# Mutating a nanobody against a MaoC/PaaZ domain protein

The target was a MaoC/PaaZ C-terminal domain-containing protein from Virgibacillus.

Target sequence: MKFHEFTVDDTFFTDEVHMTKEKIIEFAQAYDPQFLHTDEEAAKEGPYGSITASSFHVLIAVWSEFIKMDILGEDSRGSLGVDKIQWQGPVRPGDTLTGIFKVINIKEITDKTRGIVSLEATILNQRGQEVVKGKIEVFAAV

Starting nanobody, numbered sequentially: QVQLVESGGGLVQVGGSLRLSCVVSGSIKILLLMGWYRQAPGKRREMVADITRRGRTKYAGSVKGRFTISRDNAKKTSYLQMNNVKPEDTGVYYCRLNSSGPYWGQGTQVTVSS

Backbone model:
């Protein structure tokens, strides 16, 4: 979608992501090797009573499903950044995640080849609980 | 209300050809990614092919060179041309649309017989 095709309150719902124990451990061993995410025995004694997914894994896994929707696609002109990301709850082996990406702002900039689309990202588990919330700002081609 | 309706499934001999169609009906702002998935008995649903609004395609390795996805945006329709079919291609084929959310068709059976 081109910059001018976006409207405030446009809302995009991703496909489901299944958070298997194997994927949780694999990601964490490479990118977030905390015992809470990699060591089942130690994690049982931890604050969540079980192994949990890295919060960065949760964000990236759902963001990947958003990108696969091809909303920006070939009109992507990069990203400005991420703001006020909040880890609102744990994600455990067997949890299913979905993302809701809502356009909350559209901004023209002096670079007339692209504009800023501000997305409110909300990640939900299979019980409808918010596990991540934040703002992601992307550039879309004019 | 958005609906996806598949057609063109059925029985086909090994090495034969089959063409699947998916028609999108209902009110939708924009048709983005269209695709085809399949599910064999006792297996997970797998991606077969997808096609972007601008016509860029992606295929599963198992069907590359044998299957061709296409779309007609004016008719809100995607097509899966299945050539040189194999017994492994047997399954239920599902049309998929990405727009405001993921939409699925009810599926159409494809059975490859020797």
């Amino acid at each position: 979608m081109k910059f001018h095709e976006f409207t405030v309150d446009d809302t995009f719902f991703t496909d489901e992501v299944h958070m298997t124990k194997e994927k949780i451990i694999e990601f964490a061993q490479a990118y977030d090797p905390q015992f809470l995410h990699t060591d089942e025995e130690a994690a049982k004694e931890g604050p969540y009573g079980s192994i949990t997914a890295s919060s960065f894994h949760v964000l990236i896994a759902v963001w990947s499903e958003f990108i696969k929707m091809d909303i920006l696609g070939e009109d992507s002109r990069g990203s400005l950044g991420v703001d006020k990301i909040q880890w609102q709850g744990p994600v455990r082996p067997g949890d299913t995640l979905t993302g809701i990406f809502k356009v909350i702002n559209i901004k023209e900039i002096t670079d007339k080849t692209r504009g800023i689309v501000s997305l409110e990202a909300t990640i939900l588990n299979q019980r409808g609980q918010e596990v991540v919330k934040g703002k992601i700002e992307v550039f879309a081609a004019v | 209300q958005v609906q996806l309706v598949e057609s063109g499934g059925g029985l086909v001999q090994v090495g034969g050809s089959l063409r699947l169609s998916c028609v999108v009906s209902g009110s939708i702002k924009i048709l983005l990614l269209m695709g085809w998935y399949r599910q064999a008995p006792g297996k997970r649903r797998e991606m077969v092919a997808d096609i972007t609004r601008r016509g860029r395609t992606k295929y599963a390795g198992s069907v590359k060179g044998r299957f061709t996805i296409s779309r007609d945006n004016a008719k809100k329709t995607s097509y899966l041309q299945m050539n040189n079919v194999k017994p492994e291609d047997t399954g239920v084929y599902y049309c998929r649309l990405n727009s405001s959310g993921p939409y699925w068709g009810q599926g159409t059976q494809v059975t490859v017989s020797s």

Every structure and every effect on binding described here was predicted by computer rather than measured.

## CDR2 and CDR3 contacts

The first variant changed R to G at position 56 in CDR2 and S to G at position 100 in CDR3. R56 had formed a salt bridge with target E74, and S100 a backbone hydrogen bond with target F13. The pair was expected to weaken binding. No reliable bound arrangement emerged, perhaps because the glycines removed a charge and loosened both loops. The starting design remained the parent sequence, the best so far and the basis for the next variant.

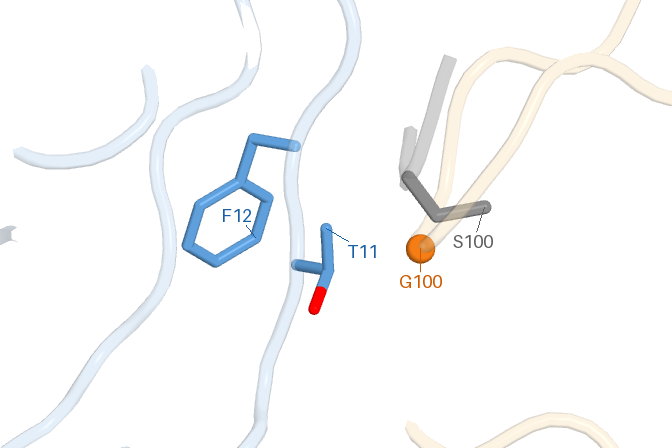
S to G at position 100 near target T11 and F12, with the old side chain gray, the new orange and the target blue. Dashes in these pictures mark polar contacts in a single prediction; the text counts only contacts that most of the models share.

Next came N to Q at position 98 in CDR3, where the asparagine had rested against target M69. The variant's predicted grip on the target loosened, and it was dropped. Q98 still met M69, but binder P102 lost contact with target T14, suggesting that the longer amide disturbed the loop.

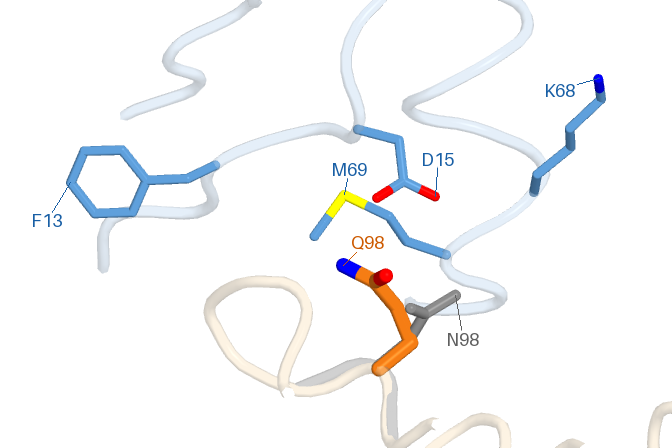
N to Q at position 98, with target F13, D15, K68 and M69.

## Contacts across the CDR loops

One variant combined L to F at position 33 in CDR1, R to Y at position 54 in CDR2 and G to Y at position 101 in CDR3. L33 and G101 had only grazed the target, while R54 had formed salt bridges with target E74 and D75, close to the like charge of target K2. Taken together, the mutations appeared to disfavor predicted binding and were discarded. The binder could not be placed with confidence, and the added aromatic rings may have been too bulky.

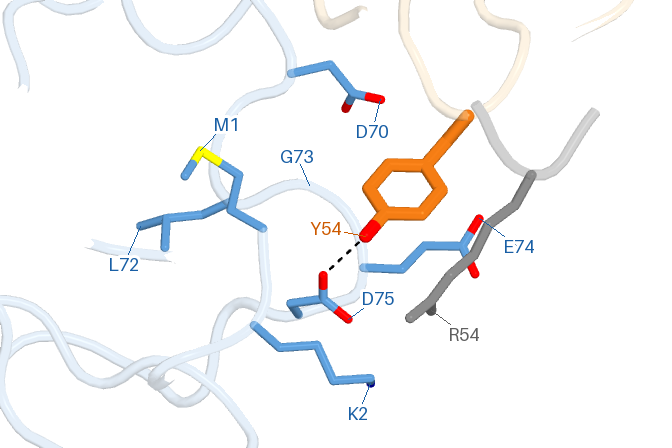
R to Y at position 54, with target residues including K2, E74 and D75.

Another changed L to Q at position 32 and L to Y at position 33 in CDR1, plus P to E at position 102 in CDR3. L32 had lain against target M1 and I71, L33 had skimmed target K68 to D70, and P102 had met target T14. With these mutations, the modelled association seemed to deteriorate sharply, so the parent sequence stood. No dependable pose remained to explain why, though lost hydrophobic packing may have contributed.

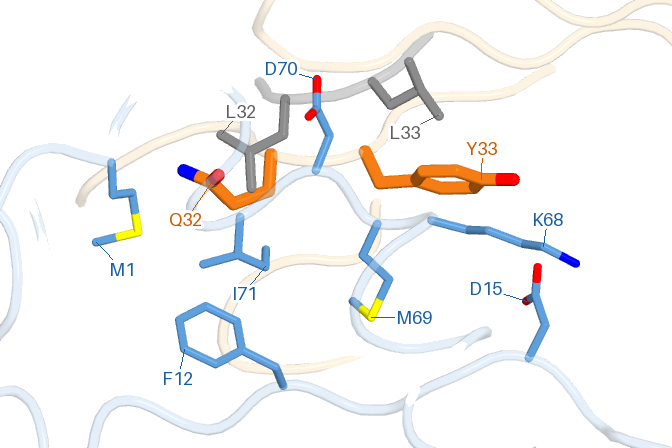
L to Q at position 32 and L to Y at position 33, with target M1 and K68 to I71.

Within CDR3, the next mutations were R to N at position 96, S to D at position 99 and S to D at position 100. R96 had formed a salt bridge with target D15, S99 had brushed target F12 and M69, and S100 had bonded to the backbone of target F13. The computed consequence was greatly weakened binding, and none was kept. The pose was uncertain, but removing a positive charge and adding negative ones plausibly suited this strand poorly, given target D10 and D15.

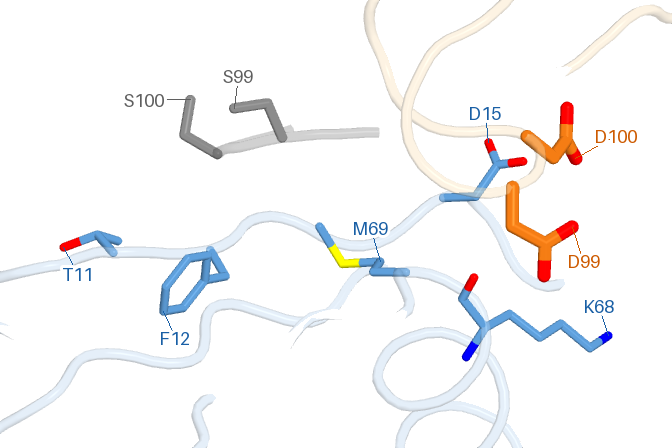
S to D at positions 99 and 100, overlaid on the earlier pose, with target T11, F12, D15, K68 and M69.

The following variant carried R to S at position 54, S to F at position 99 and S to Q at position 100. It replaced the arginine paired with target E74 and D75 and the serines beside target F12 and F13. This yielded a binder predicted to grip more firmly than the parent sequence, which it replaced.

In a shifted pose, F99 packed against target D10 and F12, Q100 made a backbone hydrogen bond with target T11, and S54 scarcely reached target D70. Binder L33 gained contact with target M69, and framework Y37 with target D15, while binder I30 and P102 lost their packing. The new aromatic contact may have helped outweigh the lost salt bridges, although no mutation was isolated.

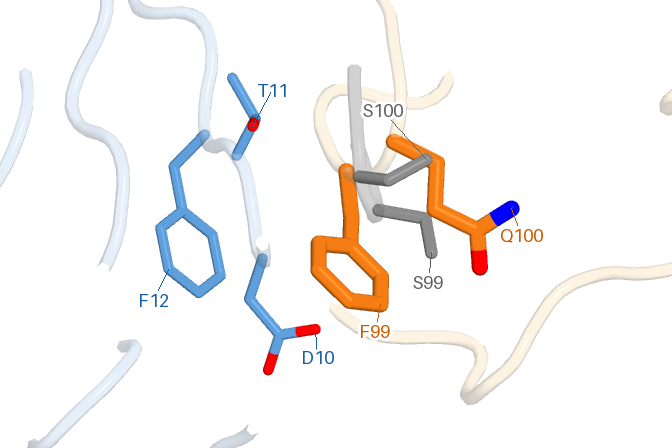
S to F at position 99 and S to Q at position 100 beside target D10, T11 and F12, with the old binder overlaid on the new pose.

## Around target M1 and M69

In CDR1, L to R at position 32 replaced a leucine that lay against target M1. The mutation was expected to weaken binding greatly and was set aside. No trustworthy pose emerged. In this parent sequence, the charged group may have lacked a polar partner in the space leucine had filled.

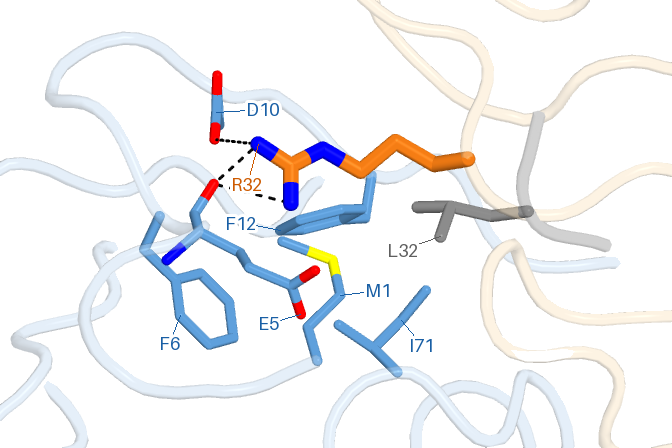
L to R at position 32, with target residues including M1, F6, F12 and I71.

Next were L to K at position 33, N to L at position 98 and F to A at position 99. L33 and N98 had touched target M69, N98 had also hydrogen-bonded to target F13, and F99 had covered target D10 and F12. The variant's computed grip loosened, so the parent sequence stayed. The pose moved, bringing K33 against target D70 and separating binder Y37 from target D15. L98 kept M69 but lost the F13 bonds, and A99 made little contact. These losses probably outweighed the contacts regained by binder I30, Q100 and P102.

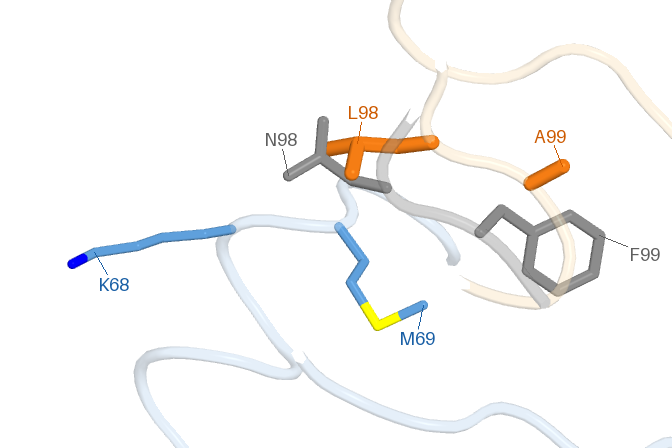
N to L at position 98 and F to A at position 99 near target K68 and M69, with the old binder overlaid on the new pose.

Another variant paired I to S at position 30 in CDR1 with N to W at position 98. I30 had only grazed target E5, whereas N98 had engaged target F13 and M69. Taken as a pair, the mutations appeared to favor predicted binding, and both were carried forward. S30 made no consistent contact, but W98 kept the backbone pairing with F13 and spread across target F13, T14 and M69. Its broad ring, covering more than glutamine or leucine could, was a plausible contributor, though it was never tested alone.

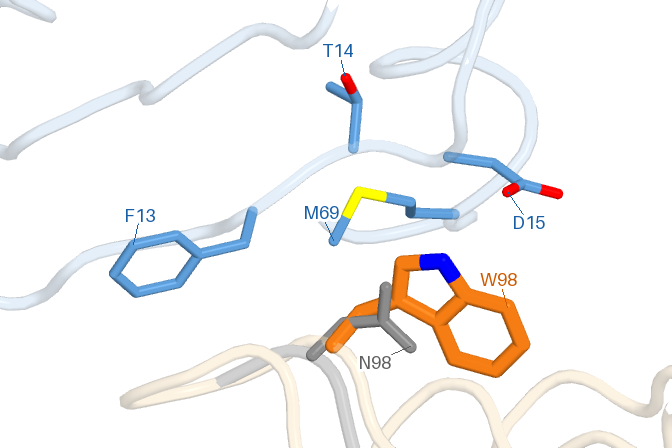
N to W at position 98, with target F13, T14, D15 and M69.

L to R at position 32 then returned, alongside L to R at position 33 and K to N at position 58 in CDR2. L32 had been touching target M1, F12 and I71, L33 had met target M69, and K58 had brushed target K68. With these mutations, the modelled association seemed to improve, and the variant became the parent sequence.

The pose shifted. R32 packed against target M1 and D70 and hydrogen-bonded to the D70 backbone, while R33 bonded to the backbone of target K68 and, through its own backbone, to D70. N58 had no lasting contact. Binder K29 and S30 gained target M1, and Y37 lost target D15. Arginine can reach backbone carbonyls, and the changed neighbors, including S30 and W98, may have let R32 find a partner it had previously lacked.

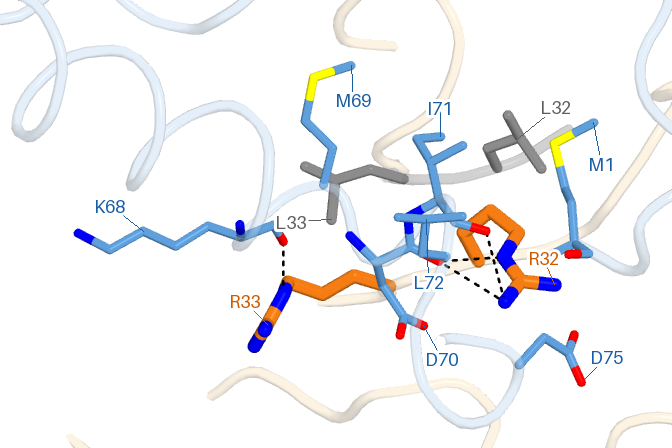
L to R at positions 32 and 33, with target residues including M1, K68 and D70.

## Target F13 and the loop from D70 to D75

In CDR3, G to T at position 101 added a side chain where glycine had hardly reached target F13. The predicted consequence was strengthened binding, and the mutation was retained. T101 packed against F13, so this small branched residue probably filled a gap and may also have steadied the loop.

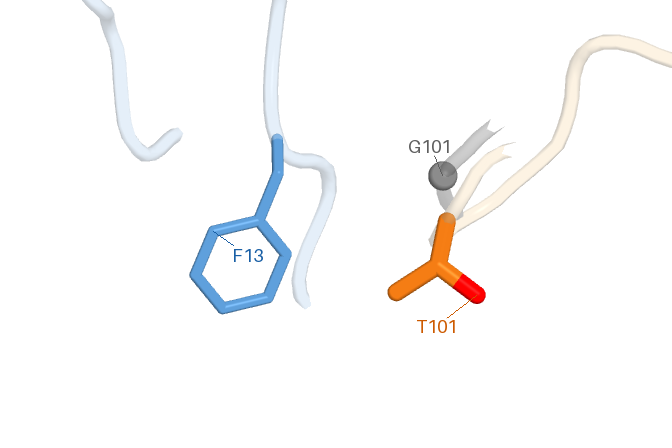
G to T at position 101, with target F13.

The next variant changed R to W at position 33, R to H at position 56 and F to Y at position 99. R33 had bonded to target K68 and D70, R56 had paired with target E74, and F99 had by then settled against target M1 and I71. This yielded a binder predicted to grip far less firmly than the parent sequence, and it was dropped. Without a credible pose the cause stayed open, but lost arginine bonds and a hydroxyl on a hydrophobic patch were both candidates.

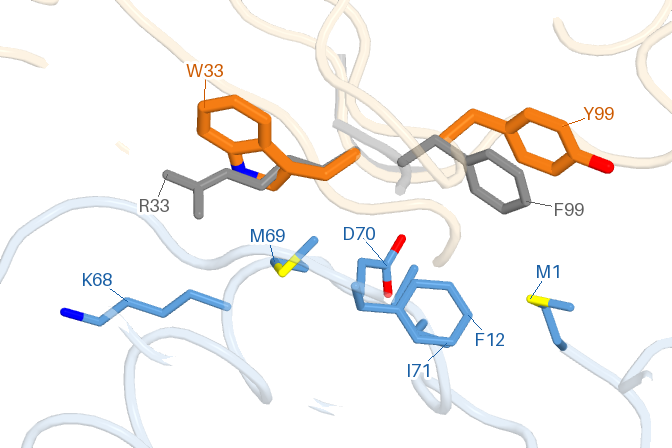
R to W at position 33 and F to Y at position 99, overlaid on the earlier pose, with target M1, F12 and K68 to I71.

S to D at position 54 came with T to I at position 101. S54 had hydrogen-bonded to target E74, and T101 had leaned on target F13. The pair was expected to leave binding about as it was, and the parent sequence stood. D54 sat near the like charge of E74 and I101 only skimmed F13, but binder R32 gained a salt bridge with E74 that may have compensated.

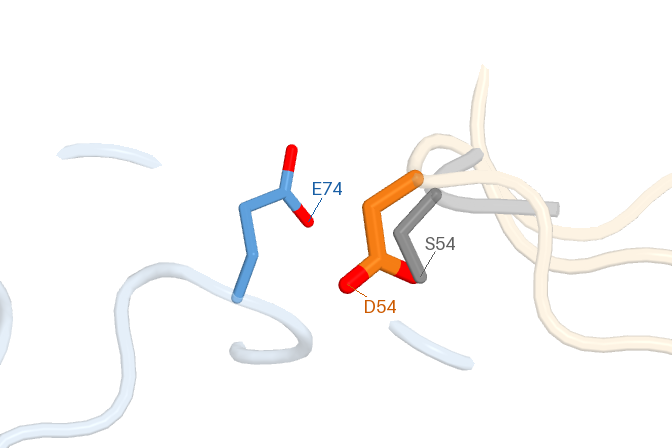
S to D at position 54, with target E74.

## CDR1 and CDR2 at target D70 and E74

R to H at position 32 replaced an arginine that touched target M1, D70 and I71 and bonded to the D70 backbone. The variant's modelled grip loosened markedly, and it was discarded. H32 kept all those contacts, so they did not explain the result. Elsewhere, binder S30 and F99 lost target M1 and binder R33 lost its bond to D70, hinting that the shorter ring unsettled its neighbors.

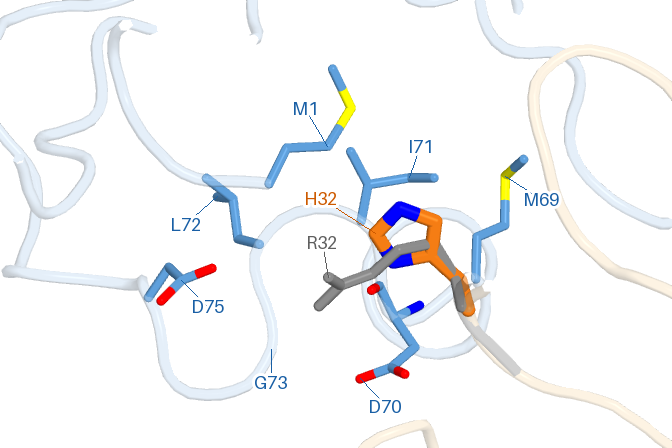
R to H at position 32, with target residues including M1, D70 and I71.

R to K at position 56 altered the CDR2 residue that formed a salt bridge with target E74. Taken on its own, it appeared to favor computed binding, and it entered the parent sequence. Yet K56 held no steady contact, binder R32 lost target I71, and binder R33 lost its backbone bond to target D70. The contacts did not account for this gain.

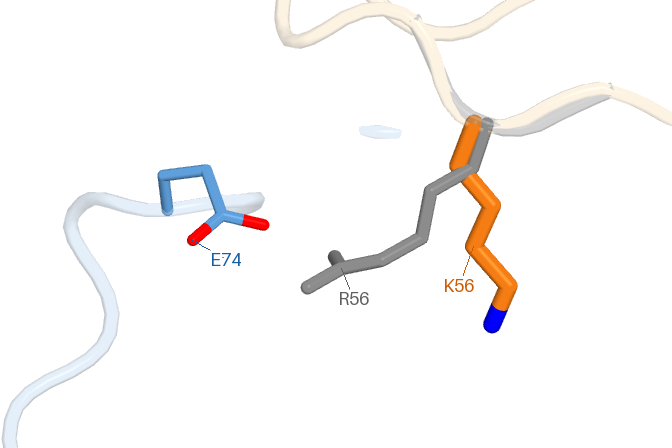
R to K at position 56, with target E74.

R to F at position 32 exchanged the arginine lying against target M1 and bonded to the backbone of target D70. With this mutation, the predicted association seemed to deteriorate severely, and arginine stayed. No reliable pose was found. Together with the histidine result, this suggested that the site suited a long, flexible, charged side chain better than a ring.

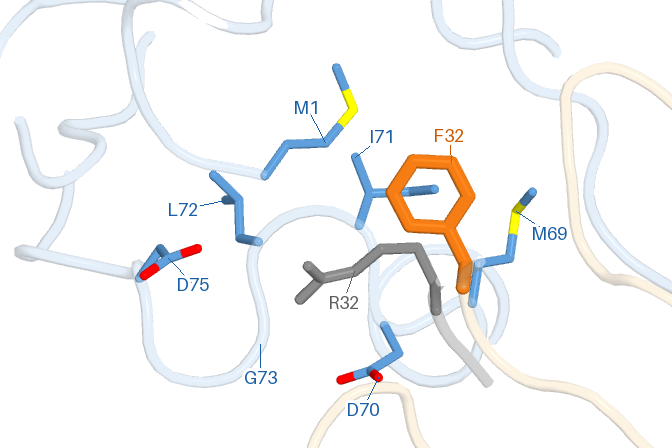
R to F at position 32, with target residues including M1, D70 and I71.

R to K at position 53 changed a CDR2 residue whose backbone hydrogen-bonded to target D70. The computed consequence was essentially preserved binding, and the mutation was not adopted. K53 made the same bond, presumably because it did not depend on which basic side chain was attached.

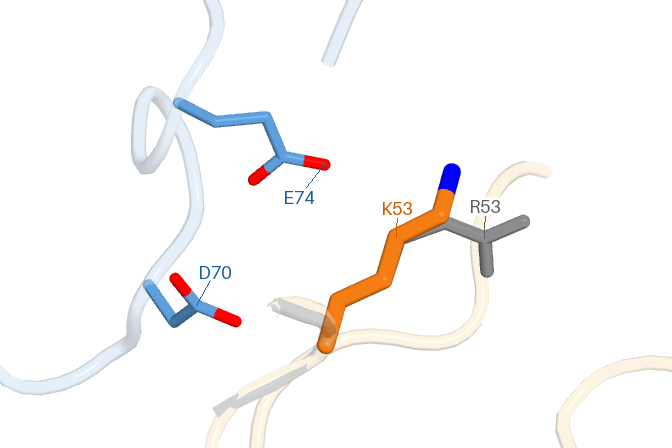
R to K at position 53, with target D70 and E74.

## The interface as a whole

The best design was the variant that introduced R to K at position 56, and it was predicted to bind far better than the starting nanobody. It also carried S30, R32, R33, S54, N58, W98, F99, Q100 and T101.

Final sequence: QVQLVESGGGLVQVGGSLRLSCVVSGSIKSLRRMGWYRQAPGKRREMVADITRSGKTNYAGSVKGRFTISRDNAKKTSYLQMNNVKPEDTGVYYCRLWFQTPYWGQGTQVTVSS

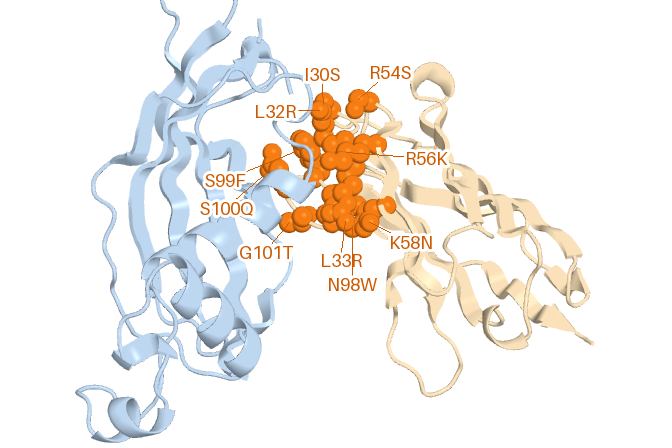
The final complex, with the target pale blue, the binder pale orange and side chains that differ from the start as orange spheres.

The predictions favored a CDR3 that combined aromatic packing with polar contacts along the target's strand. Binder W98 covered target M69 and hydrogen-bonded to target D15, which also paired with binder R96. Binder F99 lay against target M1, F12 and I71, and Q100 bonded to target D10 and the F13 backbone. Threonine was preferred to glycine at position 101, although its packing on F13 was not among the final contacts.

In CDR1, they favored long, basic side chains: K29 for target E5, T7 and D10, and R32 and R33 for the backbone of target D70 and K68. R32 was favored only once other positions had changed too. In CDR2, T52 and the backbone of position 53 held target D70, while salt bridges to target E74 and D75 appeared dispensable.

The predictions argued against histidine or phenylalanine in place of R32, and against glutamine at position 98. Less certainly, because the mutations came in groups, they also disfavored acidic residues in CDR3, aromatic rings at position 33, glycine at positions 56 and 100, and alanine or tyrosine in place of F99.